# Editing a nanobody against a lipocalin-like protein

Let's begin with the surface our nanobody covers. The target is a lipocalin-like domain-containing protein from an Acidobacteriota bacterium, and the site spans strands and loops, mixing hydrophobic side chains with charged and polar ones.

Here is the target: MLAMSVVPSSVRAACTNHTGAGTWGFSTSGSIPAIGAVAATGIFTQDVSGKITGKQTRSLNGDIADETFTGTGTINPDCTGTATIQVFESGVLVRTTTLNVVYDDGGREARAVFTSLVLADGTSLPTIITFEARRVFPKKSD

And here is the starting nanobody: DVQLQASGGGSVQAGGSLRLSCVASQNIPSFYRMGWYRQVPGSQRERVALIKGDRIEYAGSVEGRFTISRDNAKNSIYLQMNNLKPEDSAVYYCRAGVFRFYWGQGTQVTVSS

This is the structural model for those sequences.
């Protein structure tokens, strides 16, 4: 066996809760196999405690709606993370989603896949939905 | 918003039949989930029958006795209820949607022994 050097882990686990803090623009795309194709675009803020708030326009098979969301995220030192998001239409909770997230490009970008989607009545729907986000620059006012 | 109007409730003797109708205010996309629910005072609203695309599901307590159907040209869904039992007495509600769900007003079904 050739001598295998252990790659130093000194390429810092540079991520902290601050890595996600700020204002992000994003898109999602994919499908909910039992329902149809889905896409969305929007904007959110995340604070240093991991609290998330935002809004989006989503298309479900061409059926357009505006939604707001709140949630929480957790960021690991290795720049992976998770998020739990409650989504609202006209102030009514319509679903809860979870995501596994990766932060890259020095924390300027994030990528994710949805890991669950549960409707307000408790029905769980499988998803194949990806998420891409970049920091908004300069800061956007609503 | 979609508005739903349920009708067709009433009183019937055990063993009888009723047909409930639910009319939508606009075209309902075919991928919407549509169904009937019922509620007895003091209990949670329970699912009775659901249409999910080309699949249909029934609560075990009504399977074989109730039939759900839809008529897209009339923006309507129906619940044919046969061999009714006193335990079927409830307020029946129709529902449609995917993420946001729209509910109809209830229609009372009363089955006498």
């Amino acid at each position: 066996m050739l001598a295998m050097s252990v790659v130093p882990s000194s390429v810092r686990a540079a991520c902290t809760n601050h890595t996600g803090a700020g204002t992000w623009g994003f898109s999602t795309s994919g499908s909910i196999p039992a329902i149809g194709a889905v896409a969305a675009t929007g904007i959110f803020t995340q604070d240093v405690s991991g609290k998330i708030t935002g809004k989006q326009t989503r298309s479900l098979n061409g059926d357009i709606a505006d939604e707001t969301f709140t949630g929480t995220g957790t960021i690991n030192p290795d720049c992976t993370g998770t998020a739990t998001i409650q989504v609202f239409e006209s102030g009514v909770l319509v679903r809860t989603t979870t995501l596994n997230v990766v932060y890259d490009d020095g924390g300027r970008e994030a990528r994710a896949v949805f890991t669950s989607l549960v409707l307000a009545d408790g029905t769980s729907l499988p998803t194949i939905i990806t998420f891409e986000a970049r920091r908004v620059f300069p800061k956007k006012s609503d | 918003d979609v508005q739903l109007q349920a009708s067709g409730g009433g009183s019937v003797q055990a063993g009888g039949s009723l047909r409930l109708s639910c009319v939508a205010s606009q075209n309902i996309p075919s991928f919407y989930r549509m169904g009937w629910y019922r509620q007895v005072p003091g209990s949670q609203r329970e699912r009775v029958a659901l249409i999910k695309g080309d699949r249909i599901e029934y609560a075990g307590s009504v399977e074989g006795r109730f039939t759900i159907s839809r008529d897209n040209a009339k923006n309507s869904i129906y619940l044919q209820m046969n061999n009714l039992k006193p335990e079927d007495s409830a307020v029946y509600y129709c529902r449609a949607g995917v993420f946001r769900f729209y509910w109809g007003q209830g229609t009372q079904v009363t089955v006498s022994s």

We number sequentially along each chain, without an antibody scheme. The target's strands supply hydrophobic L60, V94 and L119, along with charged R58, D63, E89 and R95. Its loops add I32, A34, I35, N61 and D121.

Every structure and binding outcome here comes from computation, and none from experiment. At each step a script edits the running best. Edited residues always belong to the binder, and the partners they touch to the target.

## Step 1: F99S/R100H

We start in CDR3. F99 nestles among target I32, R58, L60, V94, R95, L117 and L119, while R100 grazes E89, S90 and V94. Predicted affinity falls sharply, and no reliable pose emerges. Serine probably leaves the ring's space empty, though histidine may contribute. We keep the starting design.

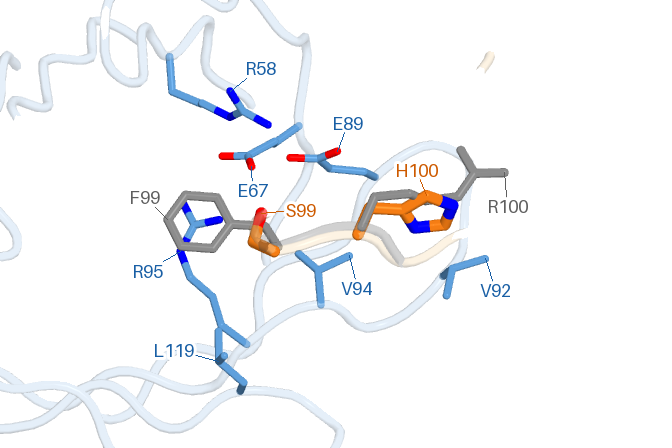
F99S/R100H on the earlier pose near target R58, E89 and V94, with old side chains gray, new ones orange and target residues blue. Here and below, any dashes link polar atoms that lie close in one sampled model; the description keeps to bonds found in a majority of the models.

## Step 2: F99D/F101Y

Now the same F99 becomes aspartate, and F101, which brushes target D121, gains a hydroxyl. The pair is predicted to weaken binding, and we drop it. Its placement is uncertain, but burying a charge among hydrophobic side chains is a plausible cost.

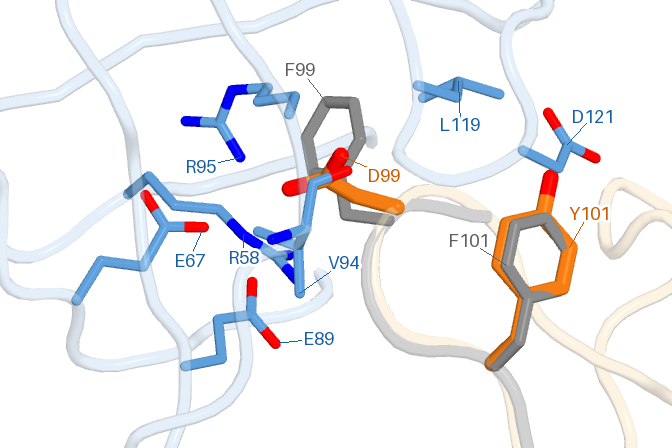
F99D/F101Y on the earlier pose, near target V94, L119 and D121.

## Step 3: G53D/V98L

G53 in CDR2 has no lasting contact, while V98 in CDR3 rests against target I35 and L60. This variant underperforms badly in silico. It finds no dependable pose, so we can only suspect that leucine crowds the site or that CDR2 needs glycine's flexibility.

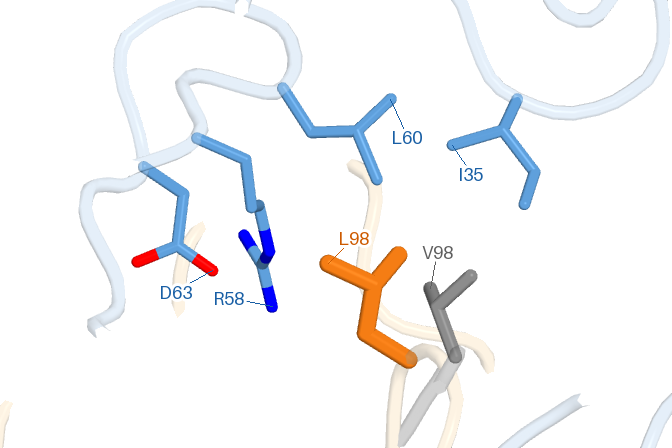
V98L beside target I35, R58, L60 and D63.

## Step 4: F31W/R33K

Over in CDR1, F31 lies against target I35, L60 and N61, and R33 leans on I35. These edits are predicted to diminish binding greatly. No convincing complex forms. Tryptophan may be too bulky, but we cannot separate its effect from lysine's.

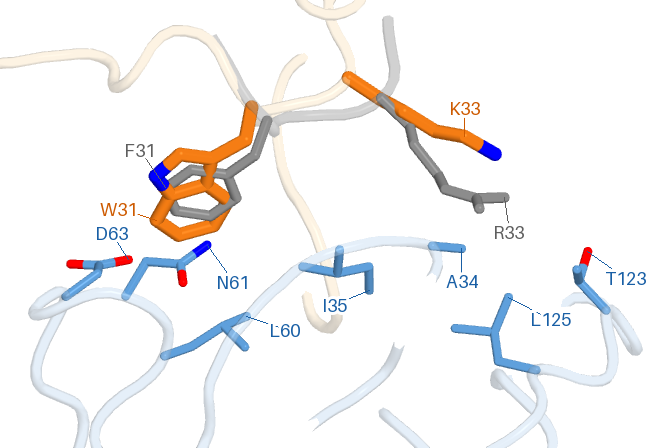
F31W/R33K beside target I35, L60 and N61.

## Step 5: Y32F/F99I

Still on the starting design, Y32 hydrogen-bonds to target D63, and F99 sits among L60, V94 and their neighbours. With both replaced, predicted affinity falls steeply. The pose is unresolved. Phenylalanine lacks the bonding hydroxyl and isoleucine lacks a broad, flat face, so either could matter.

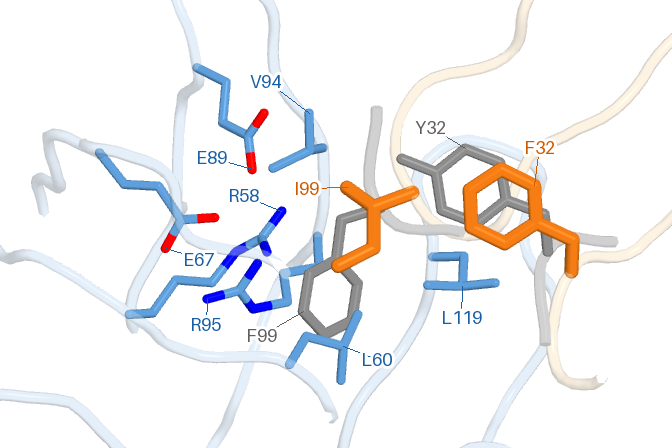
The Y32F/F99I variant, with target L60, V94 and L119.

## Step 6: F31Y/R33F

Return to F31, on target I35, L60 and N61, and R33, also on I35. This combination is predicted to strengthen binding, and it becomes the running best.

Both new rings keep the old partners. Binder K52 gains a hydrogen bond to the backbone of target A34, and F99 reaches I35, while Y32 loses its bond to D63. Phenylalanine plausibly suits nonpolar I35 better than charged arginine does, although the result belongs to the pair.

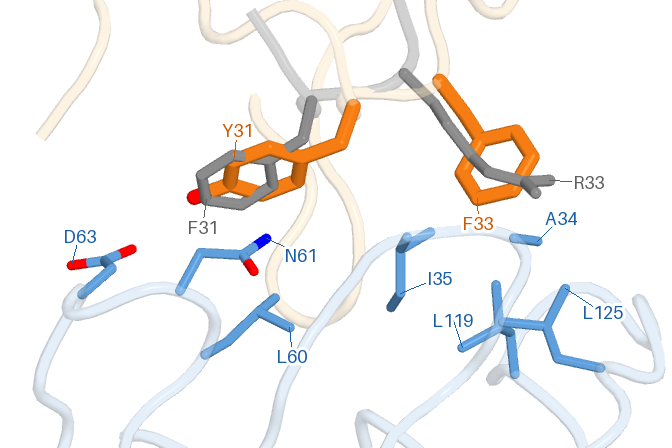
F31Y/R33F beside target A34, I35, L60 and N61.

## Step 7: S30L/Y31F

S30 in CDR1 has no regular partner, and Y31, which now loses its hydroxyl, touches target I35, L60 and N61. The variant outperforms the running best in silico, so we carry both edits forward.

The pose shifts. L30 skims A34, I35 and N61, while F31 loses steady contact. Binder Y32 settles against A34, I35 and T123. Gone are K52's bond to A34, binder R95's salt bridge to D121 and F99's contact with I32. This mixed exchange does not clearly explain the gain.

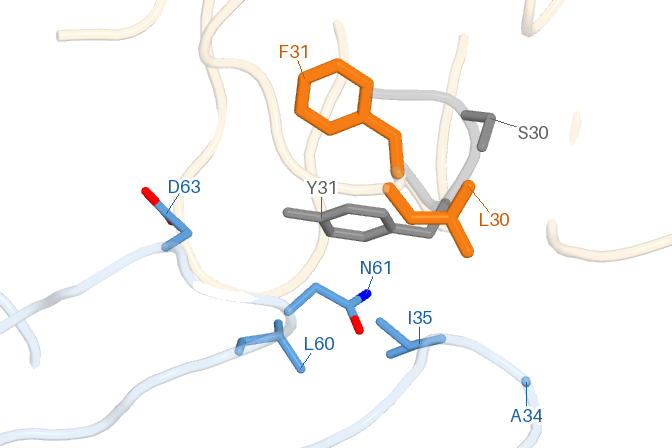
S30L/Y31F beside target A34, I35 and N61.

## Step 8: Y32F/R100E

In this pose, Y32 touches target A34, I35, T123 and L125. R100 forms a salt bridge with E89, though it also lies near positive R58. Predicted affinity falls, and the running best stands.

F32 retains only A34 and L125. E100 hydrogen-bonds to S90 but puts a negative charge against E89. Repulsion, reduced packing or both could account for the loss.

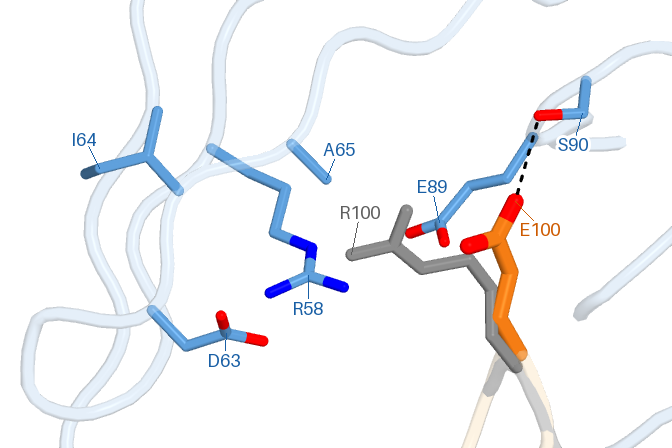
R100E beside target R58, E89 and S90.

## Step 9: F31Y/K52Q

F31 currently has no stable contact, while K52 in CDR2 touches and hydrogen-bonds to target T123. Together, the edits are predicted to boost binding, giving us a new running best.

The pose moves again. Y31 lies on I35, L60 and N61, and Q52 hydrogen-bonds to the A34 backbone. Binder F33 regains I35, V98 regains L60, and binder R95 recovers its salt bridge to D121, as Y32 leaves A34, I35 and T123. Glutamine's neutral amide suits a backbone partner, and the two edits may jointly favor this arrangement.

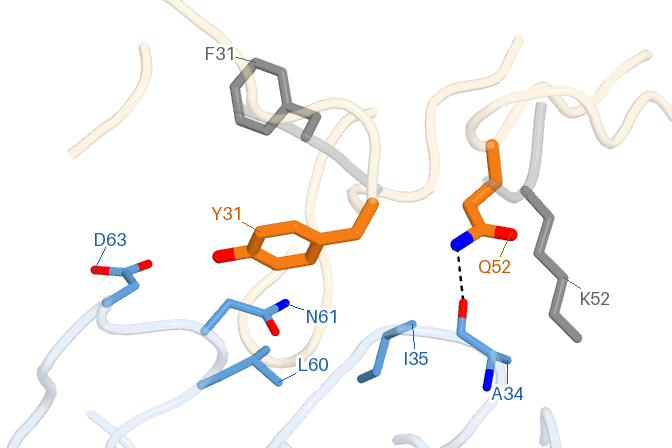
F31Y/K52Q near target A34, I35 and N61, with the old binder laid onto the new pose.

## Step 10: V98Y/F99I

V98 covers target I35 and L60. Next door, F99 contacts both of those, plus target I32, R58, V94, R95 and L119. The result is a large fall in predicted affinity, without a trustworthy pose. Moving the aromatic bulk one position along probably mismatches the surface.

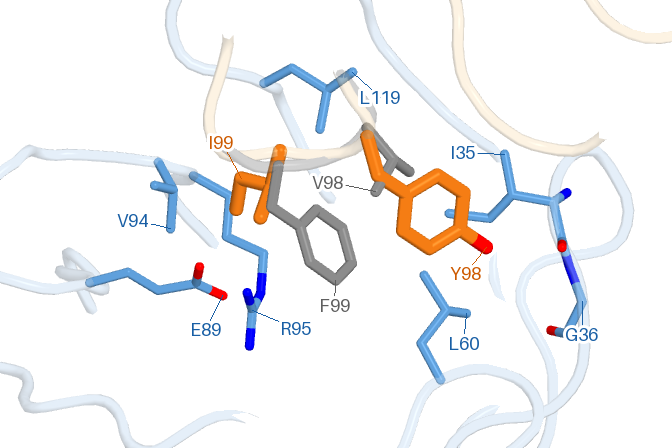
V98Y/F99I on the earlier pose, near target I35, L60 and V94.

## Step 11: Y32L/V98Q

In the running best, Y32 only brushes target D63, and V98 sits on I35 and L60. Replacing them is predicted to weaken binding severely. The binder cannot be placed reliably. Polar glutamine may suit that greasy patch poorly, though losing the ring at 32 could also hurt.

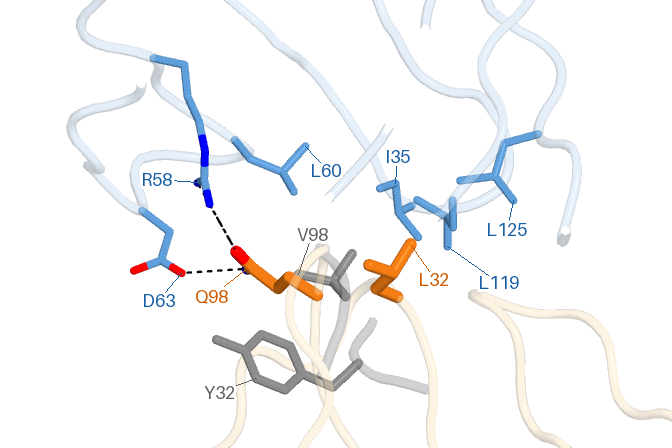
Y32L/V98Q beside target I35, L60 and D63.

## Step 12: F99I/R100Y

Here F99, in its hollow by target L60 and V94, changes along with R100, which rests on V92. In silico, the variant underperforms by a wide margin and has no clear pose. Every pairing with isoleucine at 99 fares similarly, which points toward the missing ring without isolating it.

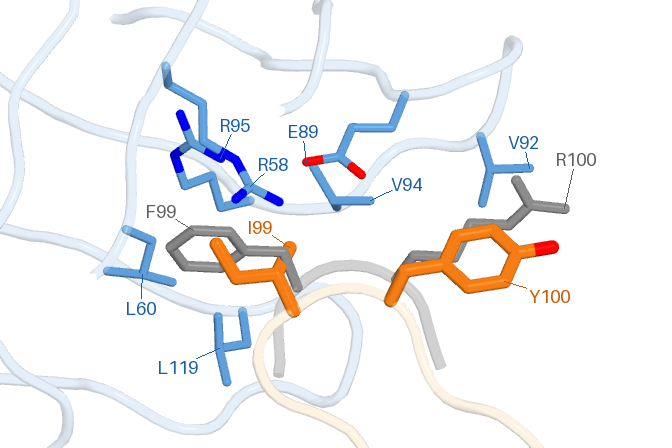
F99I/R100Y beside target L60, V92 and V94.

## Step 13: F33G/F99Y

F33 gives up the side chain that touches target I35 and L119, while F99, in the same hollow, gains a hydroxyl. Predicted binding weakens dramatically.

G33 makes no lasting contact. Y99 keeps much of the packing but loses I32 and I35. Binder F101 meets D121, while Q52's backbone bond and R100's contact with V92 disappear. Uncovering I35 is a likely cost, and we cannot judge tyrosine alone.

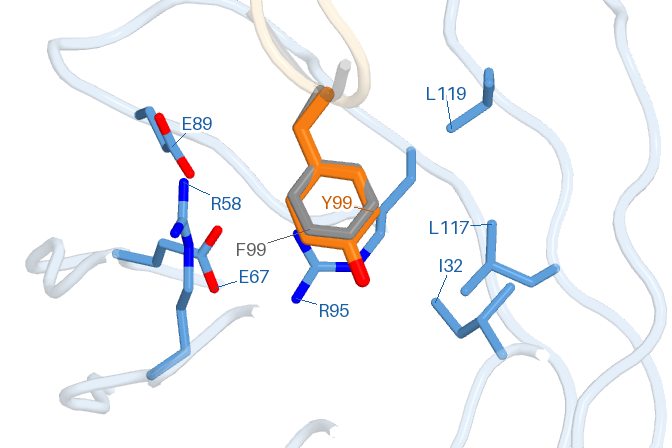
F99Y beside target I32, R58, R95 and L119.

## Step 14: R95N/R100K

These are two CDR3 arginines: binder R95 pairs with target D121, and R100 lies against V92. The edits are predicted to diminish binding, so we keep neither.

N95 has no steady partner, and K100 merely grazes E89, S90 and V94. Short, neutral asparagine cannot make the salt bridge, which may explain part of the decline.

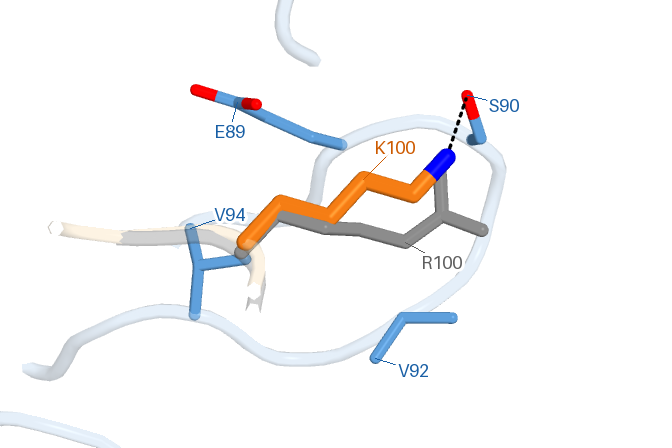
R100K beside target E89, S90, V92 and V94.

## Step 15: Y32D/F33Y

Y32 lightly touches target D63, and F33 presses on I35 and L119. Predicted affinity falls far below that of the running best.

D32 touches I35 and hydrogen-bonds to N61, but Y33 only skims D121 and T123. Q52 trades its A34 bond for packing, F99 loses I35, R100 loses V92, and F101 gains D121. The added polarity seems to disrupt more than the new hydrogen bond repays.

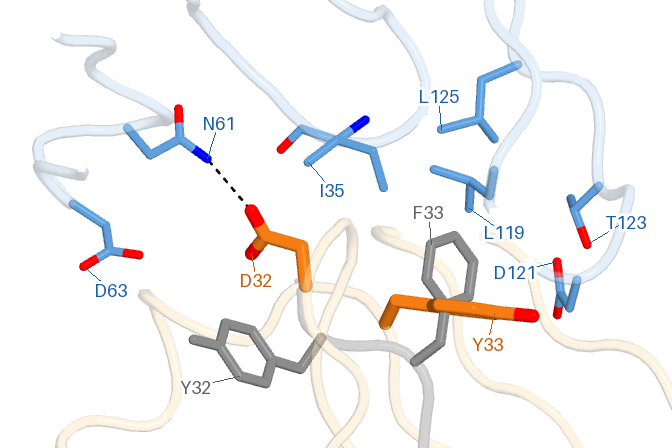
Y32D/F33Y beside target I35, N61, L119 and D121.

## Step 16: Y32F/F101W

Y32 has just its glancing contact with target D63, while F101 rests on L119. This pair underperforms in silico and is set aside.

Neither new ring holds a steady contact. Binder R47 gains a hydrogen bond to T123, and R100 leaves V92. Perhaps tryptophan is too large to sit where phenylalanine does.

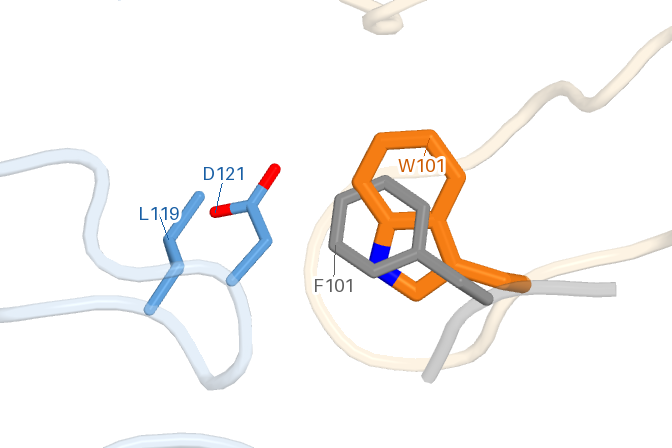
F101W beside target L119 and D121.

## The overall best: S30L/F31Y/R33F/K52Q

The design from step 9 is our overall best. It far outperforms the start in silico, although confidence in its predicted interface is only moderate.

Here is its sequence: DVQLQASGGGSVQAGGSLRLSCVASQNIPLYYFMGWYRQVPGSQRERVALIQGDRIEYAGSVEGRFTISRDNAKNSIYLQMNNLKPEDSAVYYCRAGVFRFYWGQGTQVTVSS

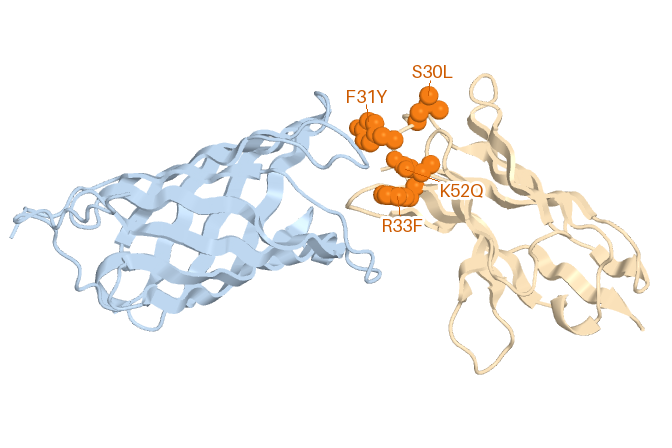
The final complex, with the target pale blue, the binder pale orange and side chains that differ from the start as orange spheres.

So what does this target want? The predictions favor hydrophobic cover over target I35, L60, V94 and L119. On the binder, that means phenylalanine at 99, compact valine at 98, tyrosine at 31, and phenylalanines at 33 and 101. Around that core, they favor glutamine at 52 for the target's A34 backbone, arginine at 95 for D121, and arginine at 100 against V92.

Because the edits come in pairs, each preference is an inference. With that caution, the predictions argue against replacing F99, putting larger or polar residues at 98, using tryptophan at 31 or 101, stripping or adding polarity to the ring at 33, and placing a negative charge beside target E89.